The starting design was an 82-residue helical minibinder that lay against a bacterial TGS domain-containing protein, chiefly through its fourth helix, with some help from its third.

The target sequence was MVHIRFEGRSVDVPKTQLGIAAGMNDVAVKERVARHLDVNSDRLSAYVIDRRPSGDLIIRPEAVYG

The starting binder was SVSRRRLRRIYDYLRRHGMEEEAKELMKEIYELGLEEDEEIRELLEKIERQARRGVSPRQVRDNLDALFALIYMVRKERAAQ

Modelled complex:
């Protein structure tokens, strides 16, 4: 399952629906997520793919600022 | 720990900018999950409070809120798996 938090909305999407396979890198995952959201992939440039031991992916902004 | 005064300032800021439902949910989650002791969440709340004091745009605050809610989702889901 992929959990996407984007601009105040939370969506859960199966990996198969996004075409996400095991071992897919972060750039490729972000491209699939951006396509699903119907936004340009640069809208996700500050996002991270938080990969959980369960196999779930959490797509969220990186919220670390000094 | 996060002070109640800080949480109230964040709540009021979010409410003024049309994010009252998110503010209610955030306060509920912090209380129910005991998140005031989580260091990452504490840091994000301090960032949001600083943004509120400066009067920066709600968009800048939105990213920090989204990160907070995603981390809360992770905590909730991982506790349910135990």
């Amino acid at each position: 399952m992929v959990h996407i938090r984007f601009e105040g909305r939370s969506v859960d999407v199966p990996k198969t629906q996004l075409g996400i396979a095991a071992g897919m890198n972060d750039v490729a995952v972000k491209e699939r997520v951006a396509r699903h959201l119907d936004v340009n992939s640069d809208r996700l440039s500050a996002y991270v793919i938080d990969r959980r031991p369960s196999g779930d992916l959490i797509i969220r902004p990186e919220a670390v600022y000094g | 720990s996060v002070s109640r005064r800080r949480l109230r300032r964040i709540y009021d800021y979010l409410r003024r900018h049309g994010m009252e439902e998110e503010a209610k949910e955030l306060m509920k989650e912090i209380y129910e999950l005991g998140l005031e002791e989580d260091e990452e969440i504490r840091e994000l709340l301090e960032k949001i409070e600083r943004q509120a004091r400066r009067g920066v745009s709600p968009r800048q605050v939105r990213d920090n809120l989204d990160a907070l809610f995603a981390l809360i989702y992770m905590v909730r889901k991982e506790r349910a798996a135990q």

Midway along helix 4, binder D66 formed a salt bridge with target R5 and hydrogen-bonded to the backbone of target loop residues E7 and G8. Binder F69, A70, Y73 and M74 covered the target's strands, while binder K77 and E78 paired with target D56 and R52, respectively. From helix 3, L44 and K47 rested on target A63 and Y65. All structures and binding outcomes described here were computed, not measured. Each trial modified the best design so far, termed the parent.

In the first trial, K47F, N64D and E78K rendered the binder less potent in the prediction. Binder F47 still lay against target Y65, but D64 lost asparagine's glancing contact with that loop, and K78 gave up the salt bridge to target R52. Placing a positive charge near that arginine was a plausible cost, though it was not tested alone.

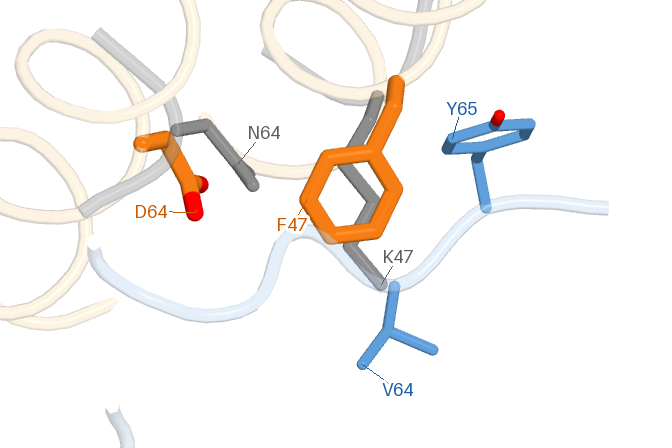
K47F and N64D near target V64 and Y65, with the old binder laid onto the new pose (old side chains gray, new orange, target residues blue). In every panel, a dashed line is a polar contact in that particular model; the text follows the consensus of the predictions, so the two can differ.

The variant bearing L44Y, K47R and D66Q was predicted to underperform the parent by a wide margin. It could not be placed confidently on the target, so its contacts were unknown. Glutamine lacks the charge with which binder D66 had engaged target R5, although the helix 3 substitutions may also have contributed.

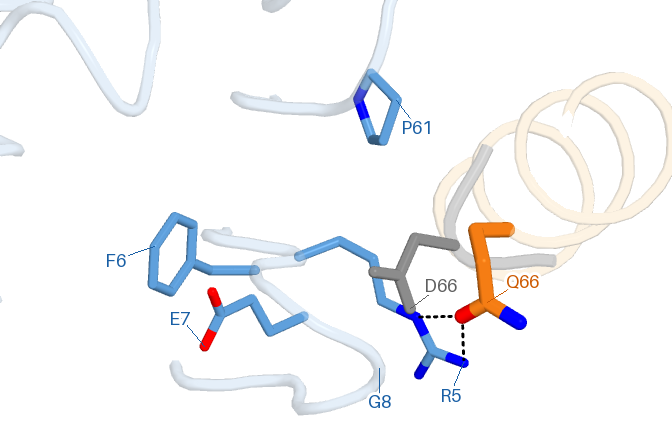
D66Q beside target R5, E7, G8 and P61.

With N64M, binding was expected to strengthen. The binder's asparagine had only grazed target A63 and Y65, whereas methionine packed against A63, suggesting that a flexible nonpolar chain suited this small methyl group. Binder Q51 and Q60 now reached target Y65, while L44 and K47 lost their loop contacts. This variant became the parent.

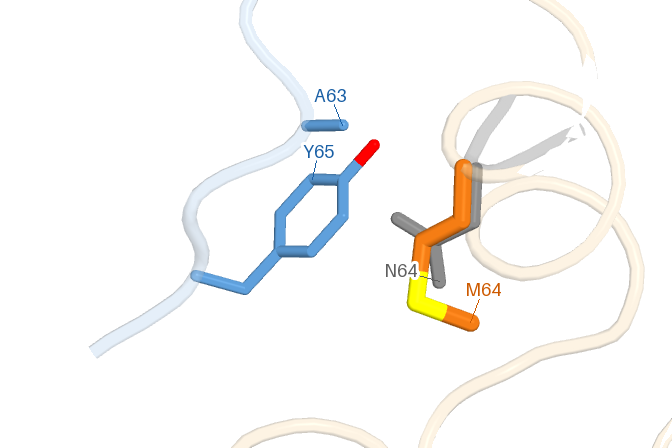
N64M beside target A63 and Y65.

Carrying I48L, D66L and E78D, the binder was predicted to bind far worse than the parent. Its L66 fitted among target R5, F6, E7 and P61, but could supply neither the salt bridge nor the backbone hydrogen bonds. The shorter D78 no longer reached target R52, and position 48 made no steady contact with either side chain. Nonpolar packing apparently did not repay the lost polar bonds.

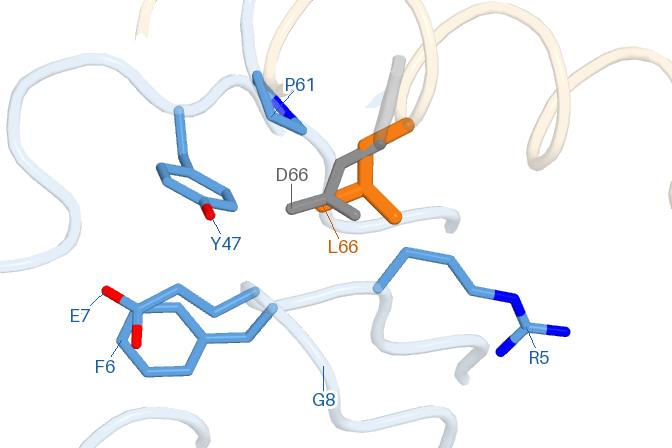
D66L among target R5, F6, E7, G8 and P61.

E39P raised the binder's predicted potency and was carried forward. Neither residue at this helix 3 position held any contact with the target. Elsewhere, binder M74 gained contact with target D56 and binder R62 left target E7. Proline may have restrained the local backbone, but the contacts offered no clear explanation.

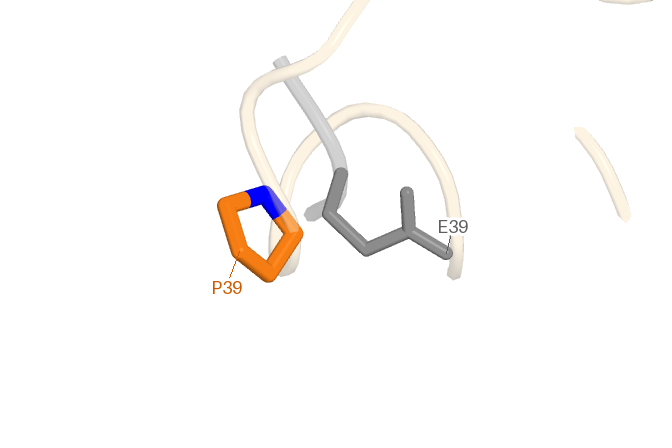
E39P, with no target residue near enough to draw.

The combination of F69D, Y73N and E78W fell far short of the parent in modelled binding and gave no reliable pose. In the parent, the binder's F69 had covered target R5, its Y73 had packed on H3 and hydrogen-bonded to D12, and its E78 had paired with R52. Removing both rings and the salt bridge probably stripped too much from helix 4.

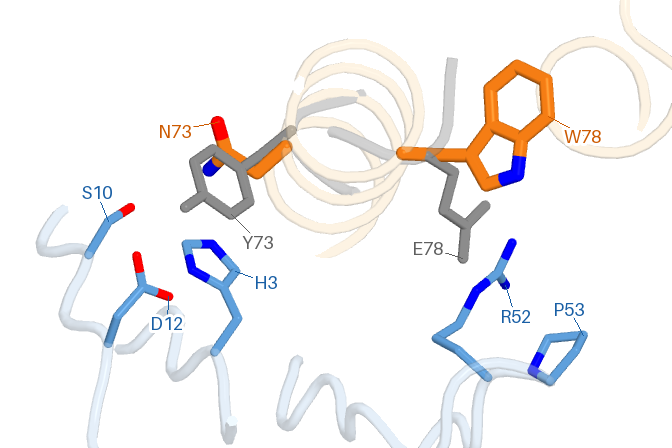
E78W and Y73N near target H3, D12 and R52, with the variant laid onto the earlier pose.

When V61A, M74I and V75T were applied, computed binding strengthened, and all three were kept. Only position 74 touched the target steadily, where isoleucine retained methionine's packing on R52 and I58 but released D56. Binder K47 also settled on target V64, and binder R62 returned to E7. A branched nonpolar chain plausibly suited target I58, but the gain could not be assigned to one substitution.

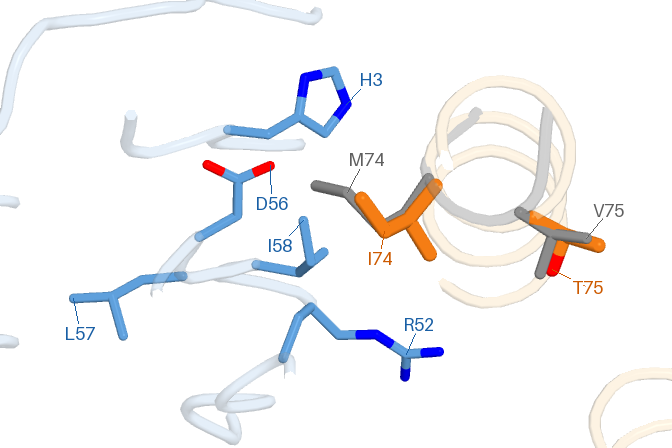
M74I and V75T near target R52, D56 and I58.

With L33E, the binder was predicted to bind much like the parent, which was retained. This helix 2 position had no lasting contact with the target before or after, consistent with its tolerating a charge.

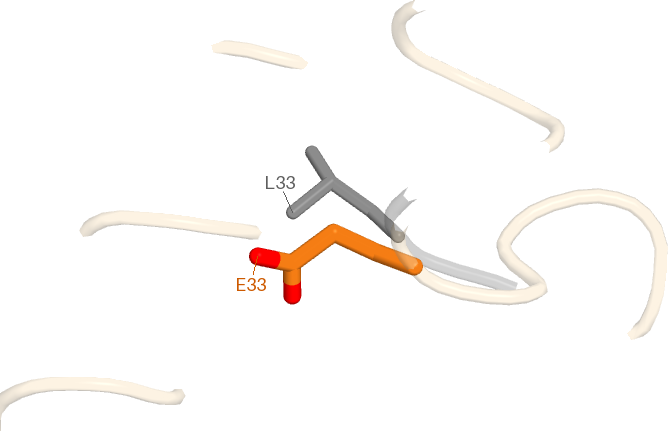
L33E, with no target residue within drawing range.

Y73W made the binder neither appreciably more nor less potent in the model. Tryptophan kept the contact with target H3 and added one with I58, but lost tyrosine's hydrogen bond to target D12. The broader ring may have compensated for the missing hydroxyl. The parent kept its tyrosine.

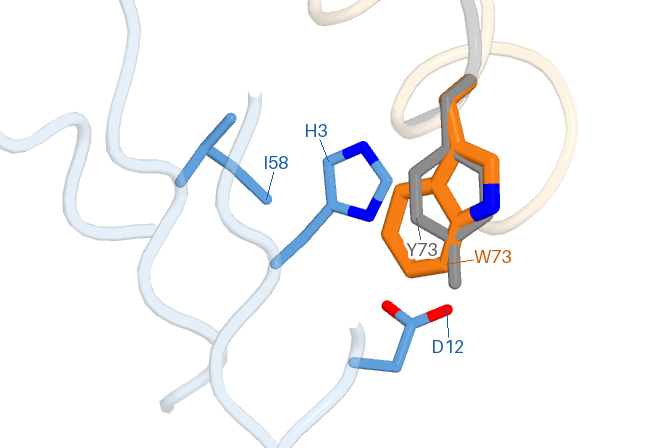
Y73W beside target H3, D12 and I58.

A binder with E40M, F69N and I74R was predicted to perform far below the parent. Its E40, in helix 3, had by then formed a salt bridge with target R52, which methionine abolished. Binder N69 no longer covered target R5, and the bridge from binder D66 to R5 disappeared too. Binder R74 paired with target D50 but brought positive charge close to R52. The new pairing seemingly could not offset the disruption around both target arginines.

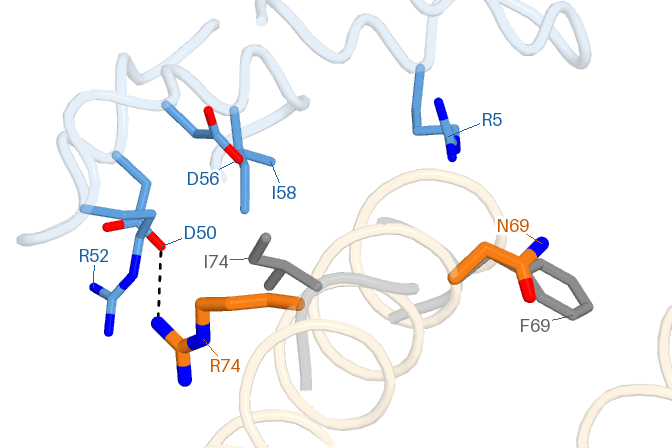
I74R and F69N near target R5, D50, R52 and I58.

On introducing L35I, L45A and R50K, binding was expected to tighten, and this variant became the parent. Binder position 35 lay in a loop and the other two in helix 3, and none engaged the target steadily in either design. The contacts therefore left the improvement unexplained.

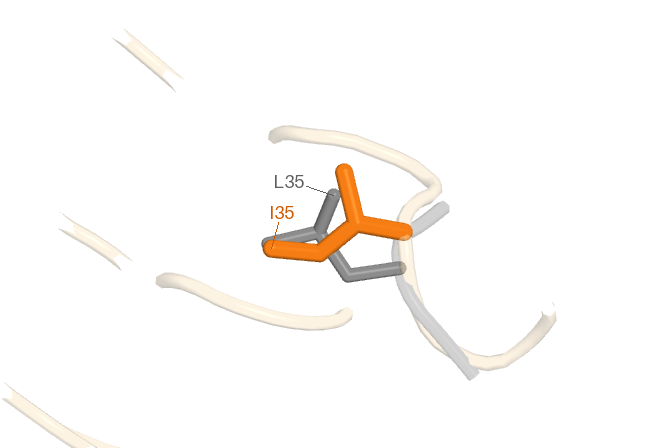
L35I, with no target residue close enough to show.

Carrying E40D, I48V and D66I, the binder was modelled as binding much worse than the parent, and its position on the target was uncertain. Binder I48 had only brushed target A63, and D40 kept its charge on a shorter chain. Isoleucine at 66 could not reproduce aspartate's bonds to target R5 and the E7–G8 backbone, making it a likely but unproven cause.

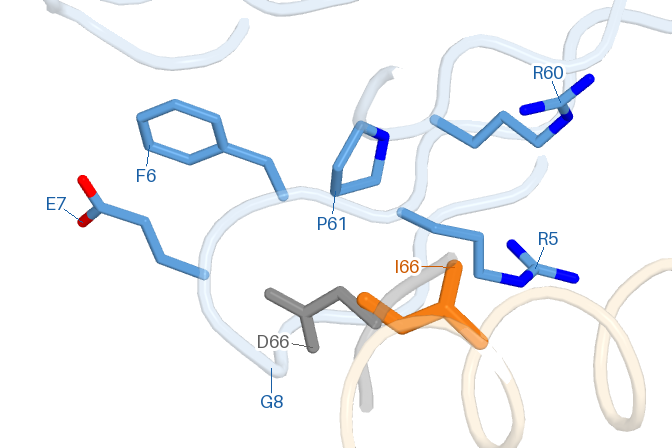
D66I beside target R5, E7, G8 and P61.

K47V, D66H and I74L together sharply reduced predicted potency. The binder shifted, and its H66 hydrogen-bonded to target R5 through the backbone and to target S10, in place of aspartate's salt bridge and loop bonds. Binder V47 met target A63 instead of V64, while L74 kept R52 and I58 and added D56. A salt bridge from binder E22 to target R5 was also lost. The shift suggested that D66 had helped hold helix 4 in register.

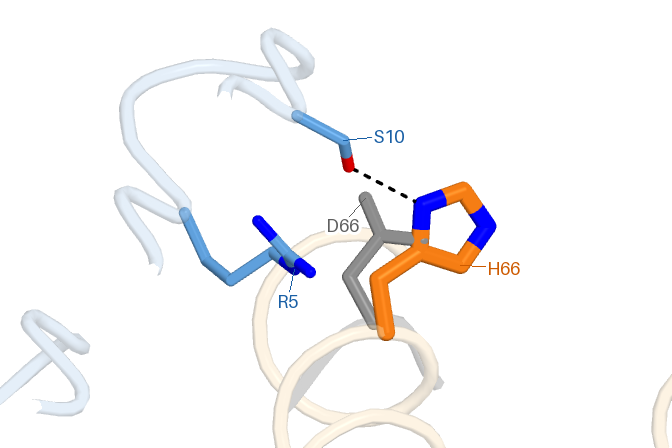
D66H near target R5 and S10, with the old binder laid onto the new pose.

The reversion P39E underperformed the parent in computed binding. Position 39 again stayed clear of the target, although binder D63 lost its packing on target A63. This supported an indirect benefit from the proline, which was kept.

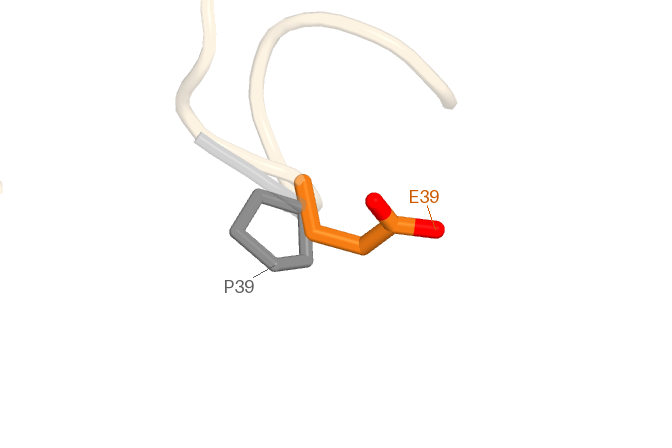
P39E, with no target residue near enough to draw.

With the reversion M64N, binding was expected to weaken. In this background both side chains only skimmed target A63, yet with asparagine, binder Q51 lost target Y65 and binder D63 lost A63. Methionine was retained, and may have acted largely by seating its neighbours against the loop.

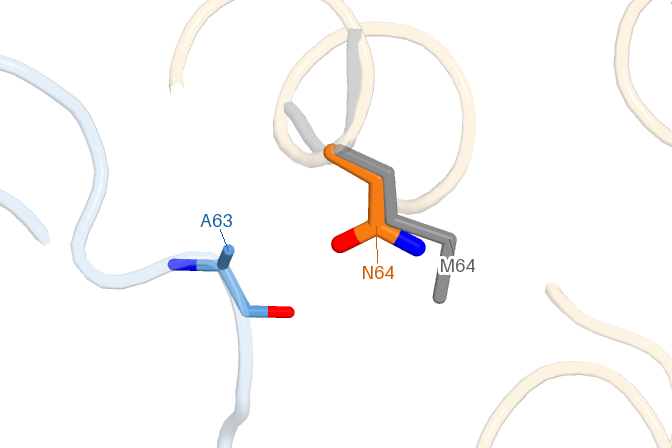
M64N beside target A63.

Carrying E40L, the binder was predicted to bind far worse than the parent. Leucine removed the unfavourable approach to target D50 but also the salt bridge to R52, and packed on target R60 instead. The pose shifted, with binder D38 taking up R52 and binder E43 pairing with R60, while binder E22, K47 and Q60 lost target R5, V64 and Y65, respectively. The glutamate thus appeared to help position the binder despite the nearby like charge.

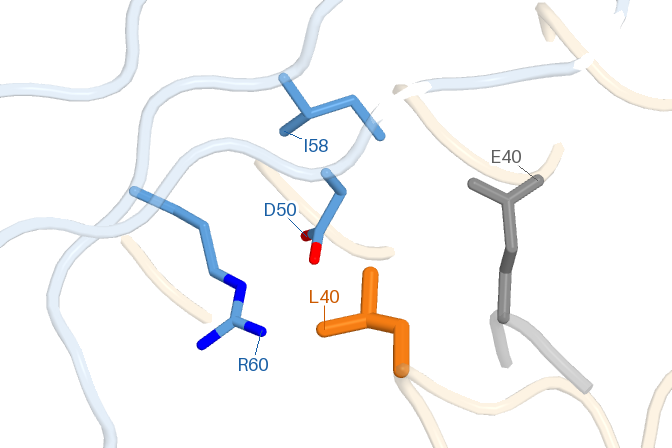
E40L near target D50, I58 and R60, with the old binder laid onto the new pose.

The best design overall combined L35I, E39P, L45A, R50K, V61A, N64M, M74I and V75T. It was predicted to bind far better than the starting design, with a confidently modelled interface.

Its sequence was SVSRRRLRRIYDYLRRHGMEEEAKELMKEIYELGIEEDPEIRELAEKIEKQARRGVSPRQARDMLDALFALIYITRKERAAQ

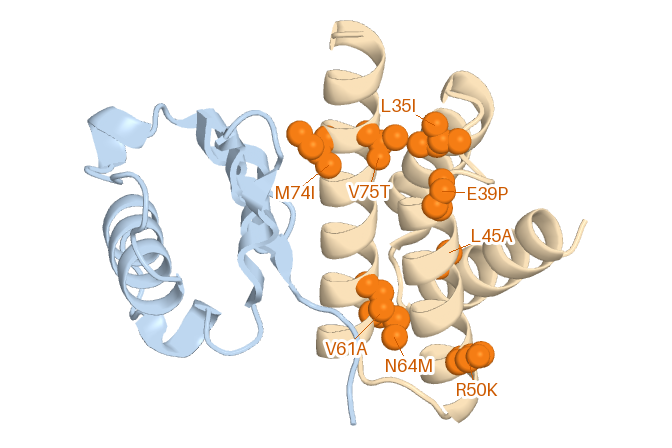
The whole final complex, with the target pale blue, the binder pale orange and side chains differing from the start as orange spheres.

For this target, the predictions favored acidic side chains facing its arginines: binder D66 and E22 at R5, and E40 and E78 at R52, with binder K77 answering target D56. Aspartate at 66 also bound the E7–G8 backbone, and every variant replacing it fared far worse, though always with other substitutions present. Along helix 4, the preferred surface comprised phenylalanine at 69 over target R5, tyrosine or tryptophan at 73 over H3, and a nonpolar chain at 74 against R52 and I58. Methionine at 64 was favored beside the target's A63–Y65 loop, which binder K47, Q51, Q60 and D63 contacted, and proline at 39 helped from outside the interface. The predictions argued against exchanging the acidic anchors for nonpolar residues and, less directly, against shortening them, bringing positive charge toward target R52, or replacing the aromatic rings with small polar groups.